# An antibody against an HxlR-type helix-turn-helix protein

How does an antibody grip a surface where glutamates and arginines lie among a few nonpolar patches and stretches of exposed backbone? Covering a polar group strips away its water, so the binder must offer a partner in return. That is the problem posed by this site on an HTH HxlR-type domain-containing protein from Alphaproteobacteria. Every structure and binding outcome here is a computed prediction, and none has been measured.

The target: MEATPTNRMKDWKAQASDLSQCPVRQVLDHVSAKWPVLILMELEQGPVRFNALLRALPDISKRMLTQSLRNLERDGIVRREVFDTKPPSVCYSLTELGEGFLPHLLAMVDWAEKGMPHIAAARAAFDRA

The starting antibody Fv: VH: EVQLVESGGGLVQPGGSLRLSCAASGFTVLDYTIHWVRQAPGKGLEWVAYIRTLIGVTSYADSVKGRFTISADTSKNTAYLQMNSLRAEDTAVYYCARAIDENPNDLTAPPLNFFDYWGQGTLVTVSS VL: DIQMTQSPSSLSASVGDRVTITCRASQSIETYLAWYQQKPGKAPKLLIYSADKLQSGVPSRFSGSRSGTDFTLTISSLQPEDFATYYCQQAFRRPLTFGQGTKVEIK

A model of the two together, with the target as the first chain:
Amino acid sequence: MEATPTNRMKDWKAQASDLSQCPVRQVLDHVSAKWPVLILMELEQGPVRFNALLRALPDISKRMLTQSLRNLERDGIVRREVFDTKPPSVCYSLTELGEGFLPHLLAMVDWAEKGMPHIAAARAAFDRA
Amino acid sequence: EVQLVESGGGLVQPGGSLRLSCAASGFTVLDYTIHWVRQAPGKGLEWVAYIRTLIGVTSYADSVKGRFTISADTSKNTAYLQMNSLRAEDTAVYYCARAIDENPNDLTAPPLNFFDYWGQGTLVTVSS
Amino acid sequence: DIQMTQSPSSLSASVGDRVTITCRASQSIETYLAWYQQKPGKAPKLLIYSADKLQSGVPSRFSGSRSGTDFTLTISSLQPEDFATYYCQQAFRRPLTFGQGTKVEIK
Repeated sequence: MEATPTNRMKDWKAQASDLSQCPVRQVLDHVSAKWPVLILMELEQGPVRFNALLRALPDISKRMLTQSLRNLERDGIVRREVFDTKPPSVCYSLTELGEGFLPHLLAMVDWAEKGMPHIAAARAAFDRA
Repeated sequence: EVQLVESGGGLVQPGGSLRLSCAASGFTVLDYTIHWVRQAPGKGLEWVAYIRTLIGVTSYADSVKGRFTISADTSKNTAYLQMNSLRAEDTAVYYCARAIDENPNDLTAPPLNFFDYWGQGTLVTVSS
Repeated sequence: DIQMTQSPSSLSASVGDRVTITCRASQSIETYLAWYQQKPGKAPKLLIYSADKLQSGVPSRFSGSRSGTDFTLTISSLQPEDFATYYCQQAFRRPLTFGQGTKVEIK
């Protein structure tokens, strides 16, 4: 009965006294970029050590990986786990919140893969003009 | 008292279907991850699937992907395993089990998938 | 997939014996390991979780330890009710996997 999807932007604008507090803007700031997406995909099946993430994403810098993980941890999507081992070890894991988010993110990735031939053709046409 | 009770097992022909139920009491299935684990006669334990209803997450073993569907009905406090296209190798006792969760409403912790409560099991036999 | 290899597959022991069972993971699983006890016709019962944490209601004669990818379940003084099959299980990565089991029999 309610037309919720068509009214979403209107509702957000009507409620916002400060757009920086908009949930969509806050989440998109940290999870819509290339590196957070790829990191979350690497964490899908279980915890991963920092150096294993670096090896899995060879084009990321240590600084960028550190900052991306910090942002994801601050948002509660990833947790830095410290294990009582000898020597102690550290892994990064999806939280339950992160596990709940990942399917939606993968749906966006699936759309992008299907659309890439059309995107590439459009880019080529544009660049020739 | 935490309790899990499976039902719906039986004899079915290859290619057939069954739906297993896991009725929970003493906790709500909304708040916990529920697993199905199976044990073929005289064999060890094999993880099958889980559901974390609160966050809408499911996961399946490769051997059952596309054939089995796990779901939950929170109004009945019951999890289900719909098993389609059954094969002889699916013959087993099927257990439902609850994962440990020290703080079920804290979604900012990683899941722990250790099974602190199990049902009694229900036997599924797939034969011609 | 992470394979969990238990040894021995079976053992015979007397009441009062110290029993050890080993489980090896095919790769690092940190401390994401549990031990279960299963008696014939019954569901498994959780004994140890997170490698060395004793589940509530489990007797203190059961303990777990870890050295790298090798995990050990120890029963310090075997009791008549401890004759059962024991399984390890990793929860580090999906799919969740169990060891093949170790049957502990009366000598």

Numbering is sequential along each chain. Residues marked heavy-chain or light-chain are the antibody's, and the starting design is our first running best.

1. Heavy-chain V57 rests on target E99, while light-chain Y32 contacts target P47, E81 and F83, hydrogen-bonding to E81. If the running best acquires heavy-chain V57S and light-chain Y32T, which way does predicted binding move? Probably nowhere. Both smaller residues only graze the target, and heavy-chain L107 stops pressing on target L97. New hydrogen bonds, from heavy-chain Y50 and T108 to target E99 and R79 respectively, may compensate.

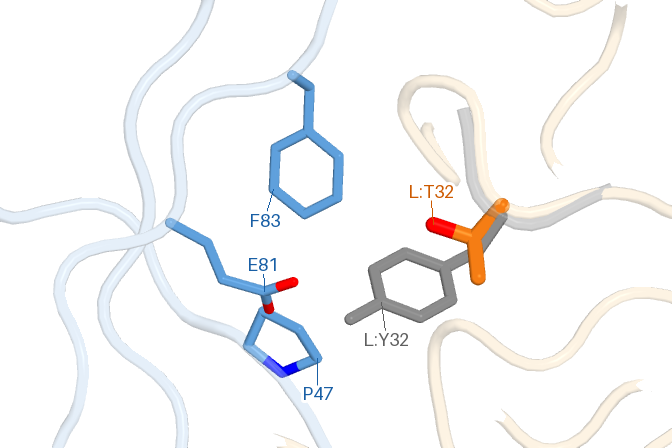
Light-chain Y32T near target P47, E81 and F83, with the old side chain gray, the new one orange and the target blue. These views use one predicted model apiece and draw its polar contacts as dashes; the description keeps to bonds found in a majority of the models.

2. Heavy-chain I55 lies against target E96 and G100, heavy-chain V57 against target E99, and heavy-chain T108 against target G76, with a backbone hydrogen bond to R79. Is I55V/V57I/T108G predicted to be an improvement? No, a step backward. The valine keeps only G100, the isoleucine shifts to target P103, and the glycine hardly reaches anything. Thinner contact and a floppier CDR-H3 loop may both contribute.

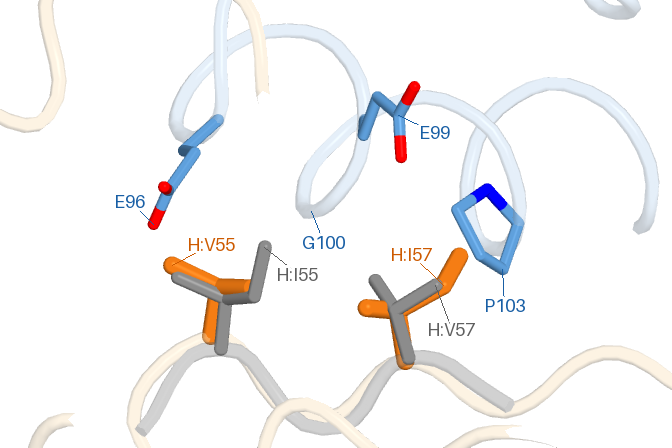
Heavy-chain I55V/V57I with target E96, E99, G100 and P103.

3. Return to heavy-chain I55 and V57, over target E96, G100 and E99, and light-chain Y32, over target P47, E81 and F83. Could heavy-chain I55V/V57S with light-chain Y32L weaken the interaction? Unlikely; it is predicted to strengthen, and this becomes the running best. Valine and serine keep their predecessors' partners, while leucine keeps only F83. The two new hydrogen bonds of candidate 1 return, as does the lost L97 packing. Leucine may suit the F83 ring better than threonine does, but no swap is isolated.

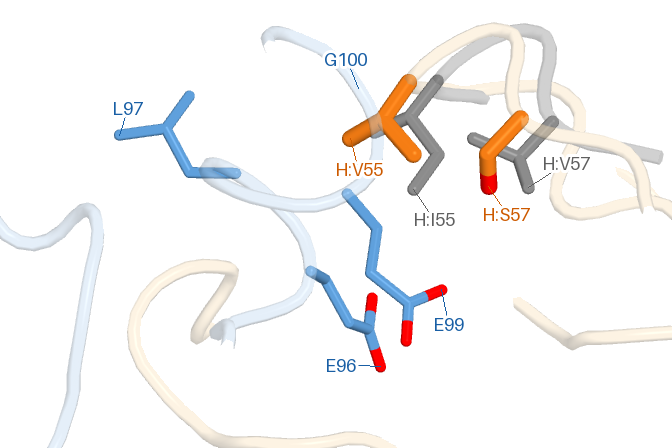
Heavy-chain I55V/V57S with target E96, L97, E99 and G100.

4. Heavy-chain D101 sits near the like-charged target E96, heavy-chain A109 bonds backbone to backbone with E96, and heavy-chain P111 touches target E96 and E99. Where would D101F/A109V/P111E take predicted binding? It stays about level. Phenylalanine leans on E96, valine keeps the backbone bond, and light-chain R94 gains contact with target Q45 and a salt bridge to E99. The new glutamate, however, lies beside E96, perhaps trading one repulsion for another.

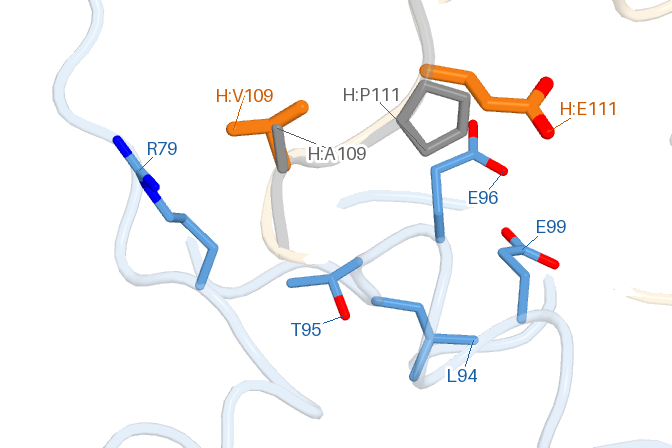
Heavy-chain A109V/P111E with target R79, L94, T95, E96 and E99.

5. Heavy-chain Y50 hydrogen-bonds to target E99, and light-chain R94 to the backbone of target E44 and Q45. Should we expect heavy-chain Y50W with light-chain R94Y to improve matters? No, predicted binding falls sharply. No reliable complex emerges, so new contacts cannot be read. Losing a positive charge near acidic residues is one possible cause, and tryptophan's bulk another.

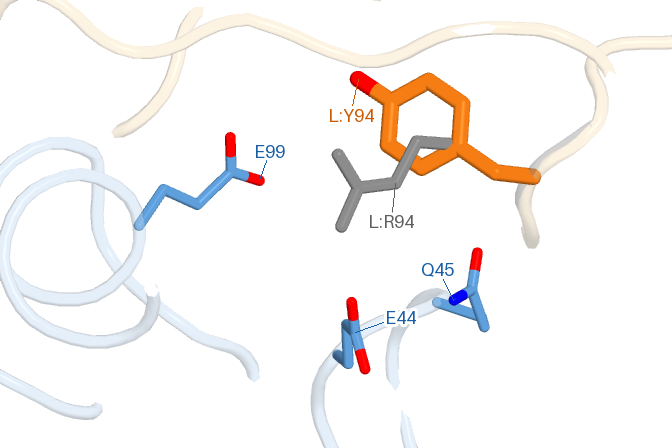
Light-chain R94Y, overlaid on the earlier pose, with target E44, Q45 and E99.

6. Light-chain F92 covers target P47, near where light-chain R94 holds the backbone of target E44 and Q45. Could F92H/R94W weaken the interaction? Yes, severely, by prediction. The antibody finds no dependable placement. Histidine is a more polar cover for proline, and tryptophan lacks arginine's charge and flexibility; either could matter.

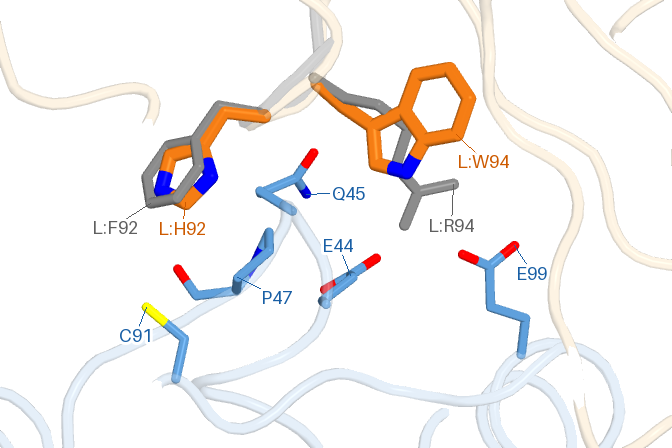
Light-chain F92H/R94W, overlaid on the earlier pose, with target E44, Q45, P47, C91 and E99.

7. Heavy-chain A109 makes its backbone bond with target E96, and light-chain T31 brushes target F83, D84 and T85. Which way does binding go with heavy-chain A109G and light-chain T31F? Far downward, most likely. The backbone bond survives and phenylalanine settles against D84 and T85, but heavy-chain T108 loses a hydrogen bond to target R79, and heavy-chain P110 leaves target S93. Glycine may loosen the loop, or the new ring may displace the antibody.

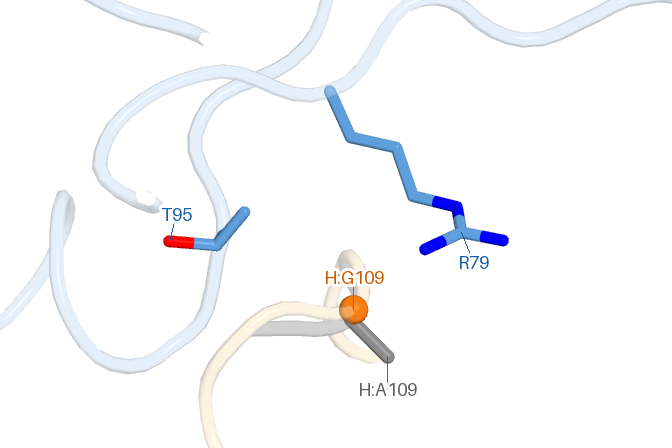
Heavy-chain A109G with target R79 and T95.

8. Heavy-chain L107 touches target E96 and bonds backbone to backbone with E96 and L97, while light-chain R94 holds target E44 and Q45. Is heavy-chain L107Y with light-chain R94N a predicted improvement? No, a long step backward. The modelled arrangement is too uncertain to interpret. Tyrosine may crowd the backbone pairing, and asparagine is much shorter than arginine and uncharged.

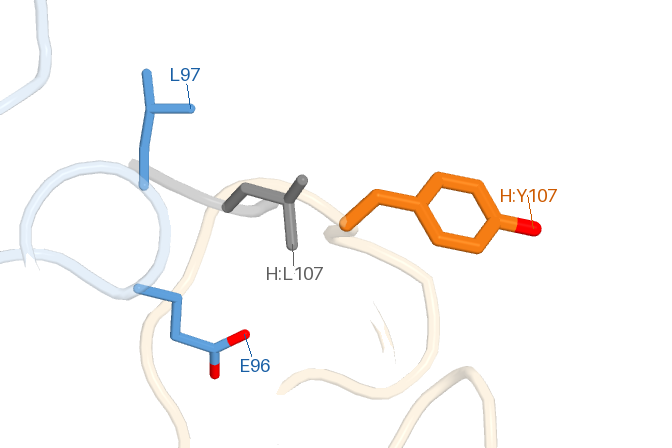
Heavy-chain L107Y, overlaid on the earlier pose, with target E96 and L97.

9. Heavy-chain Y50 hydrogen-bonds to target E99, and heavy-chain D106 forms a salt bridge with target R79. Could Y50F/D106F weaken the interaction? Unlikely; the prediction stays similar. Both links disappear, along with one from heavy-chain T108 to R79, while light-chain R94 gains a salt bridge to target E99. That may compensate, or the lost bonds may be worth little in competition with water.

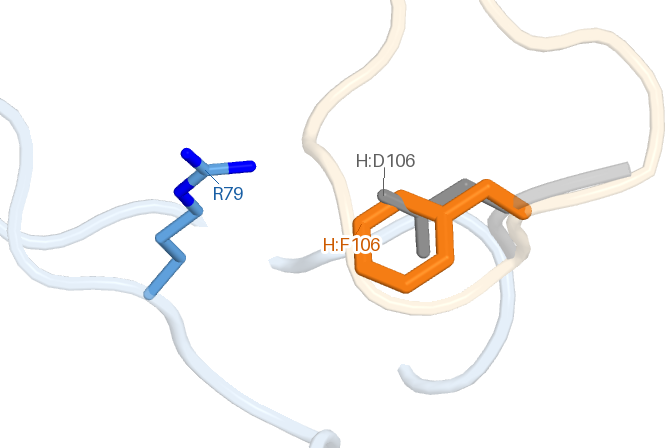
Heavy-chain D106F with target R79.

10. Heavy-chain D101 neighbors target E96; light-chain E30 salt-bridges target R49, hydrogen-bonds to S89 and touches F83 and C91. What happens to predicted binding with heavy-chain D101Y and light-chain E30V? It stays roughly flat. Valine retains only F83, but tyrosine lies against E96 and hydrogen-bonds to it, and light-chain R94 again pairs with target E99. Gains and losses plausibly cancel.

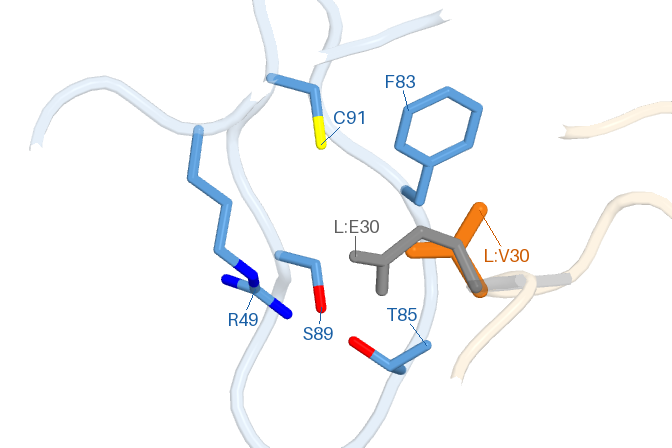
Light-chain E30V with target R49, F83, T85, S89 and C91.

11. Light-chain L32 and F92 cover target F83 and P47, respectively. Does L32V/F92R improve on the running best? No, it is predicted to be much worse. There is no trustworthy pose to inspect. Shortening one side chain and charging the other could leave both nonpolar patches poorly covered.

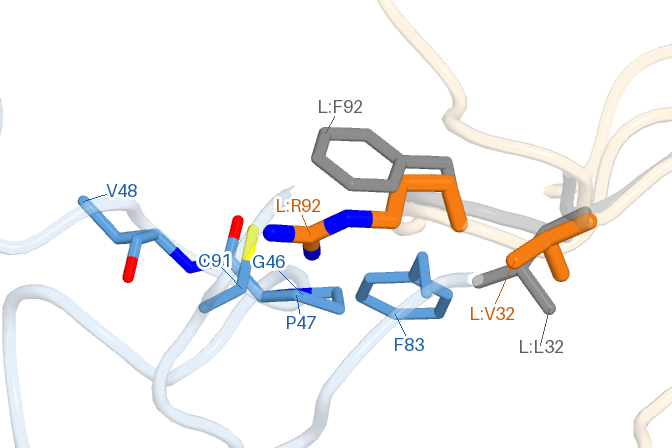
Light-chain L32V/F92R, overlaid on the earlier pose, with target G46, P47, V48, F83 and C91.

12. Heavy-chain R52 salt-bridges target E96, while light-chain R93 lies along target Q45 and hydrogen-bonds to the P47 backbone. Could heavy-chain R52V with light-chain R93Q weaken the interaction? Yes, a large loss is predicted. The docking becomes uncertain. Removing two positive charges from an acidic neighborhood is a plausible cause, though their shares cannot be separated.

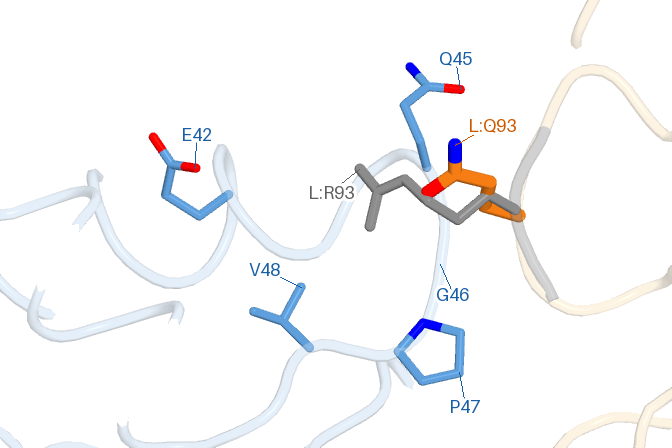
Light-chain R93Q, overlaid on the earlier pose, with target E42, Q45, G46, P47 and V48.

13. Heavy-chain T28 has no lasting contact, heavy-chain T108 touches target G76 and hydrogen-bonds to R79, and light-chain T31 skims target F83, D84 and T85. Where do heavy-chain T28D/T108V and light-chain T31I send binding? Steeply downward, most likely. None of the new residues holds a steady contact. Valine has threonine's shape without its hydroxyl, which may matter, although candidate 9 loses a bond to R79 without apparent harm.

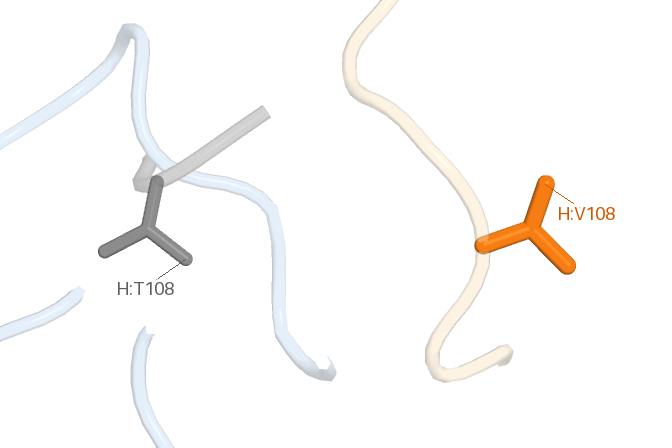
Heavy-chain T108V, with the old binder overlaid on the new pose and no target residue near enough to draw.

14. Heavy-chain Y50 bonds to target E99, heavy-chain D101 sits near target E96, and light-chain R93 engages target Q45 and P47. Is heavy-chain Y50F/D101V with light-chain R93M expected to be better? No, far worse. No convincing complex forms in the prediction. Since Y50F and other D101 swaps appear in level candidates, suspicion falls on methionine, which lacks arginine's charge and side-chain hydrogen-bond donors.

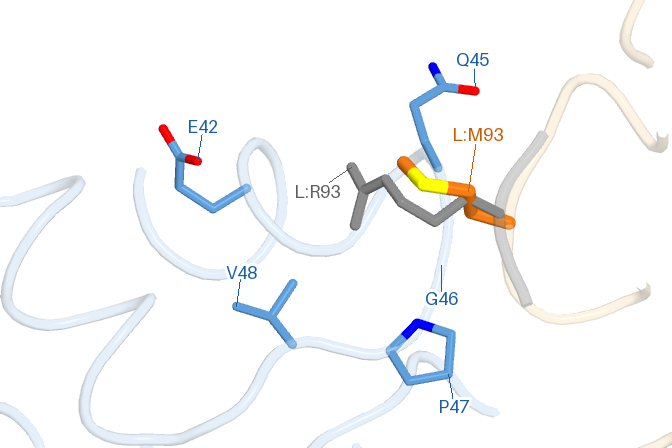
Light-chain R93M, overlaid on the earlier pose, with target E42, Q45, G46, P47 and V48.

15. Heavy-chain D101 still lies close to target E96, and heavy-chain N113 has no regular target partner. Could D101T/N113H weaken the interaction? Unlikely; it is predicted to strengthen, giving a new running best. Neither new residue steadily touches the target, so contacts do not explain the gain. Relief of repulsion may help, but earlier candidates remove that charge without improving, and histidine could contribute through loop shape.

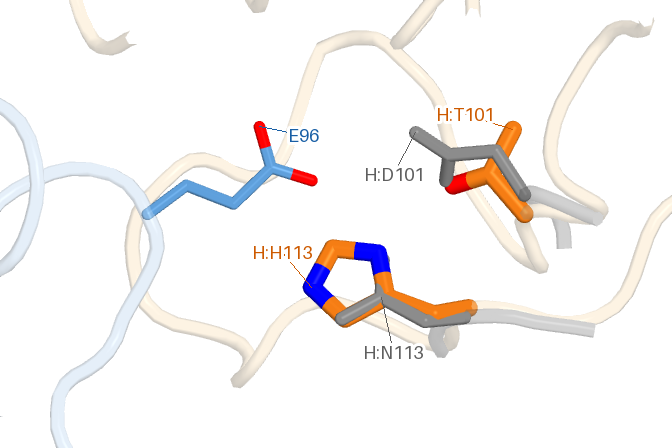
Heavy-chain D101T/N113H with target E96.

16. Heavy-chain T108 meets target G76 and R79, and heavy-chain P110 sits against target R79, E81 and S93. Which way does T108Q/P110E move predicted binding? A long way down. The resulting pose is doubtful. Glutamate gives up proline's rigidity and may repel E81, while glutamine may not fit threonine's space.

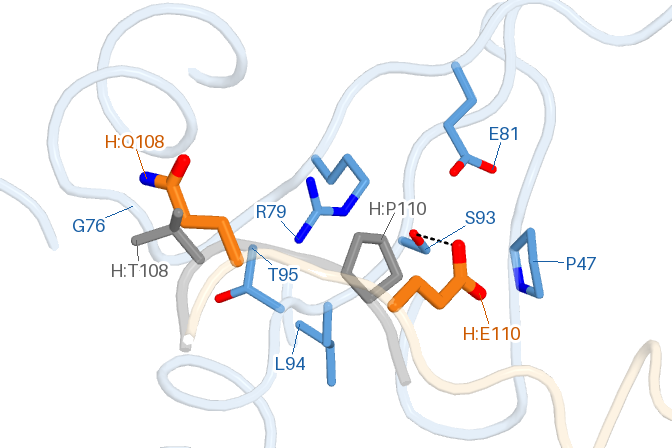
Heavy-chain T108Q/P110E with target P47, G76, R79, E81, S93, L94 and T95.

17. Heavy-chain L107 pairs with the backbone of target E96 and L97, next to heavy-chain T108 on target G76 and R79. Is L107Y/T108H a predicted improvement? No, a major setback. The antibody cannot be placed with confidence. Two adjacent rings may keep this loop from approaching closely enough for backbone bonding.

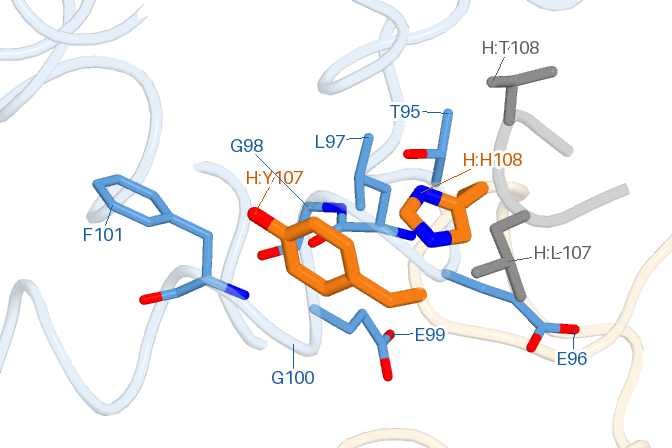
Heavy-chain L107Y/T108H, overlaid on the earlier pose, with target T95, E96, L97, G98, E99, G100 and F101.

The overall best is candidate 15, carrying heavy-chain I55V/V57S/D101T/N113H and light-chain Y32L. It is predicted to bind far better than the start, with moderate confidence in its interface.

Its sequence: VH: EVQLVESGGGLVQPGGSLRLSCAASGFTVLDYTIHWVRQAPGKGLEWVAYIRTLVGSTSYADSVKGRFTISADTSKNTAYLQMNSLRAEDTAVYYCARAITENPNDLTAPPLHFFDYWGQGTLVTVSS VL: DIQMTQSPSSLSASVGDRVTITCRASQSIETLLAWYQQKPGKAPKLLIYSADKLQSGVPSRFSGSRSGTDFTLTISSLQPEDFATYYCQQAFRRPLTFGQGTKVEIK

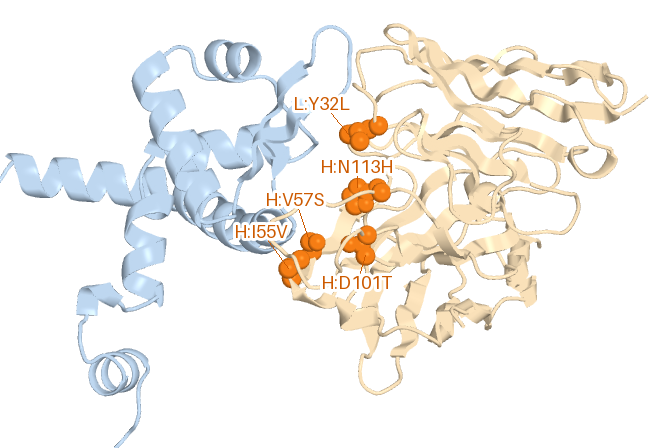
The final complex, with the target pale blue, the binder pale orange and side chains that differ from the start as orange spheres.

So what does this target want? Because swaps come in groups, the answers are inferences. The predictions favor a heavy-chain CDR-H3 whose L107 and A109 pair with the backbone around target E96 and L97, with compact T108 and rigid P110 against target R79. They favor heavy-chain R52 to balance E96, modest side chains at heavy-chain 55 and 57, and neutral T101 together with H113.

On the light chain, they favor nonpolar L32 and F92 over target F83 and P47, and arginines at 93 and 94 beside target E44 and Q45. The polar links of light-chain E30 and heavy-chain Y50 and D106 appear negotiable. The predictions argue against removing the interface arginines, making light-chain 92 polar, putting rings at heavy-chain 107 or 108, or introducing glycine into that stretch of CDR-H3.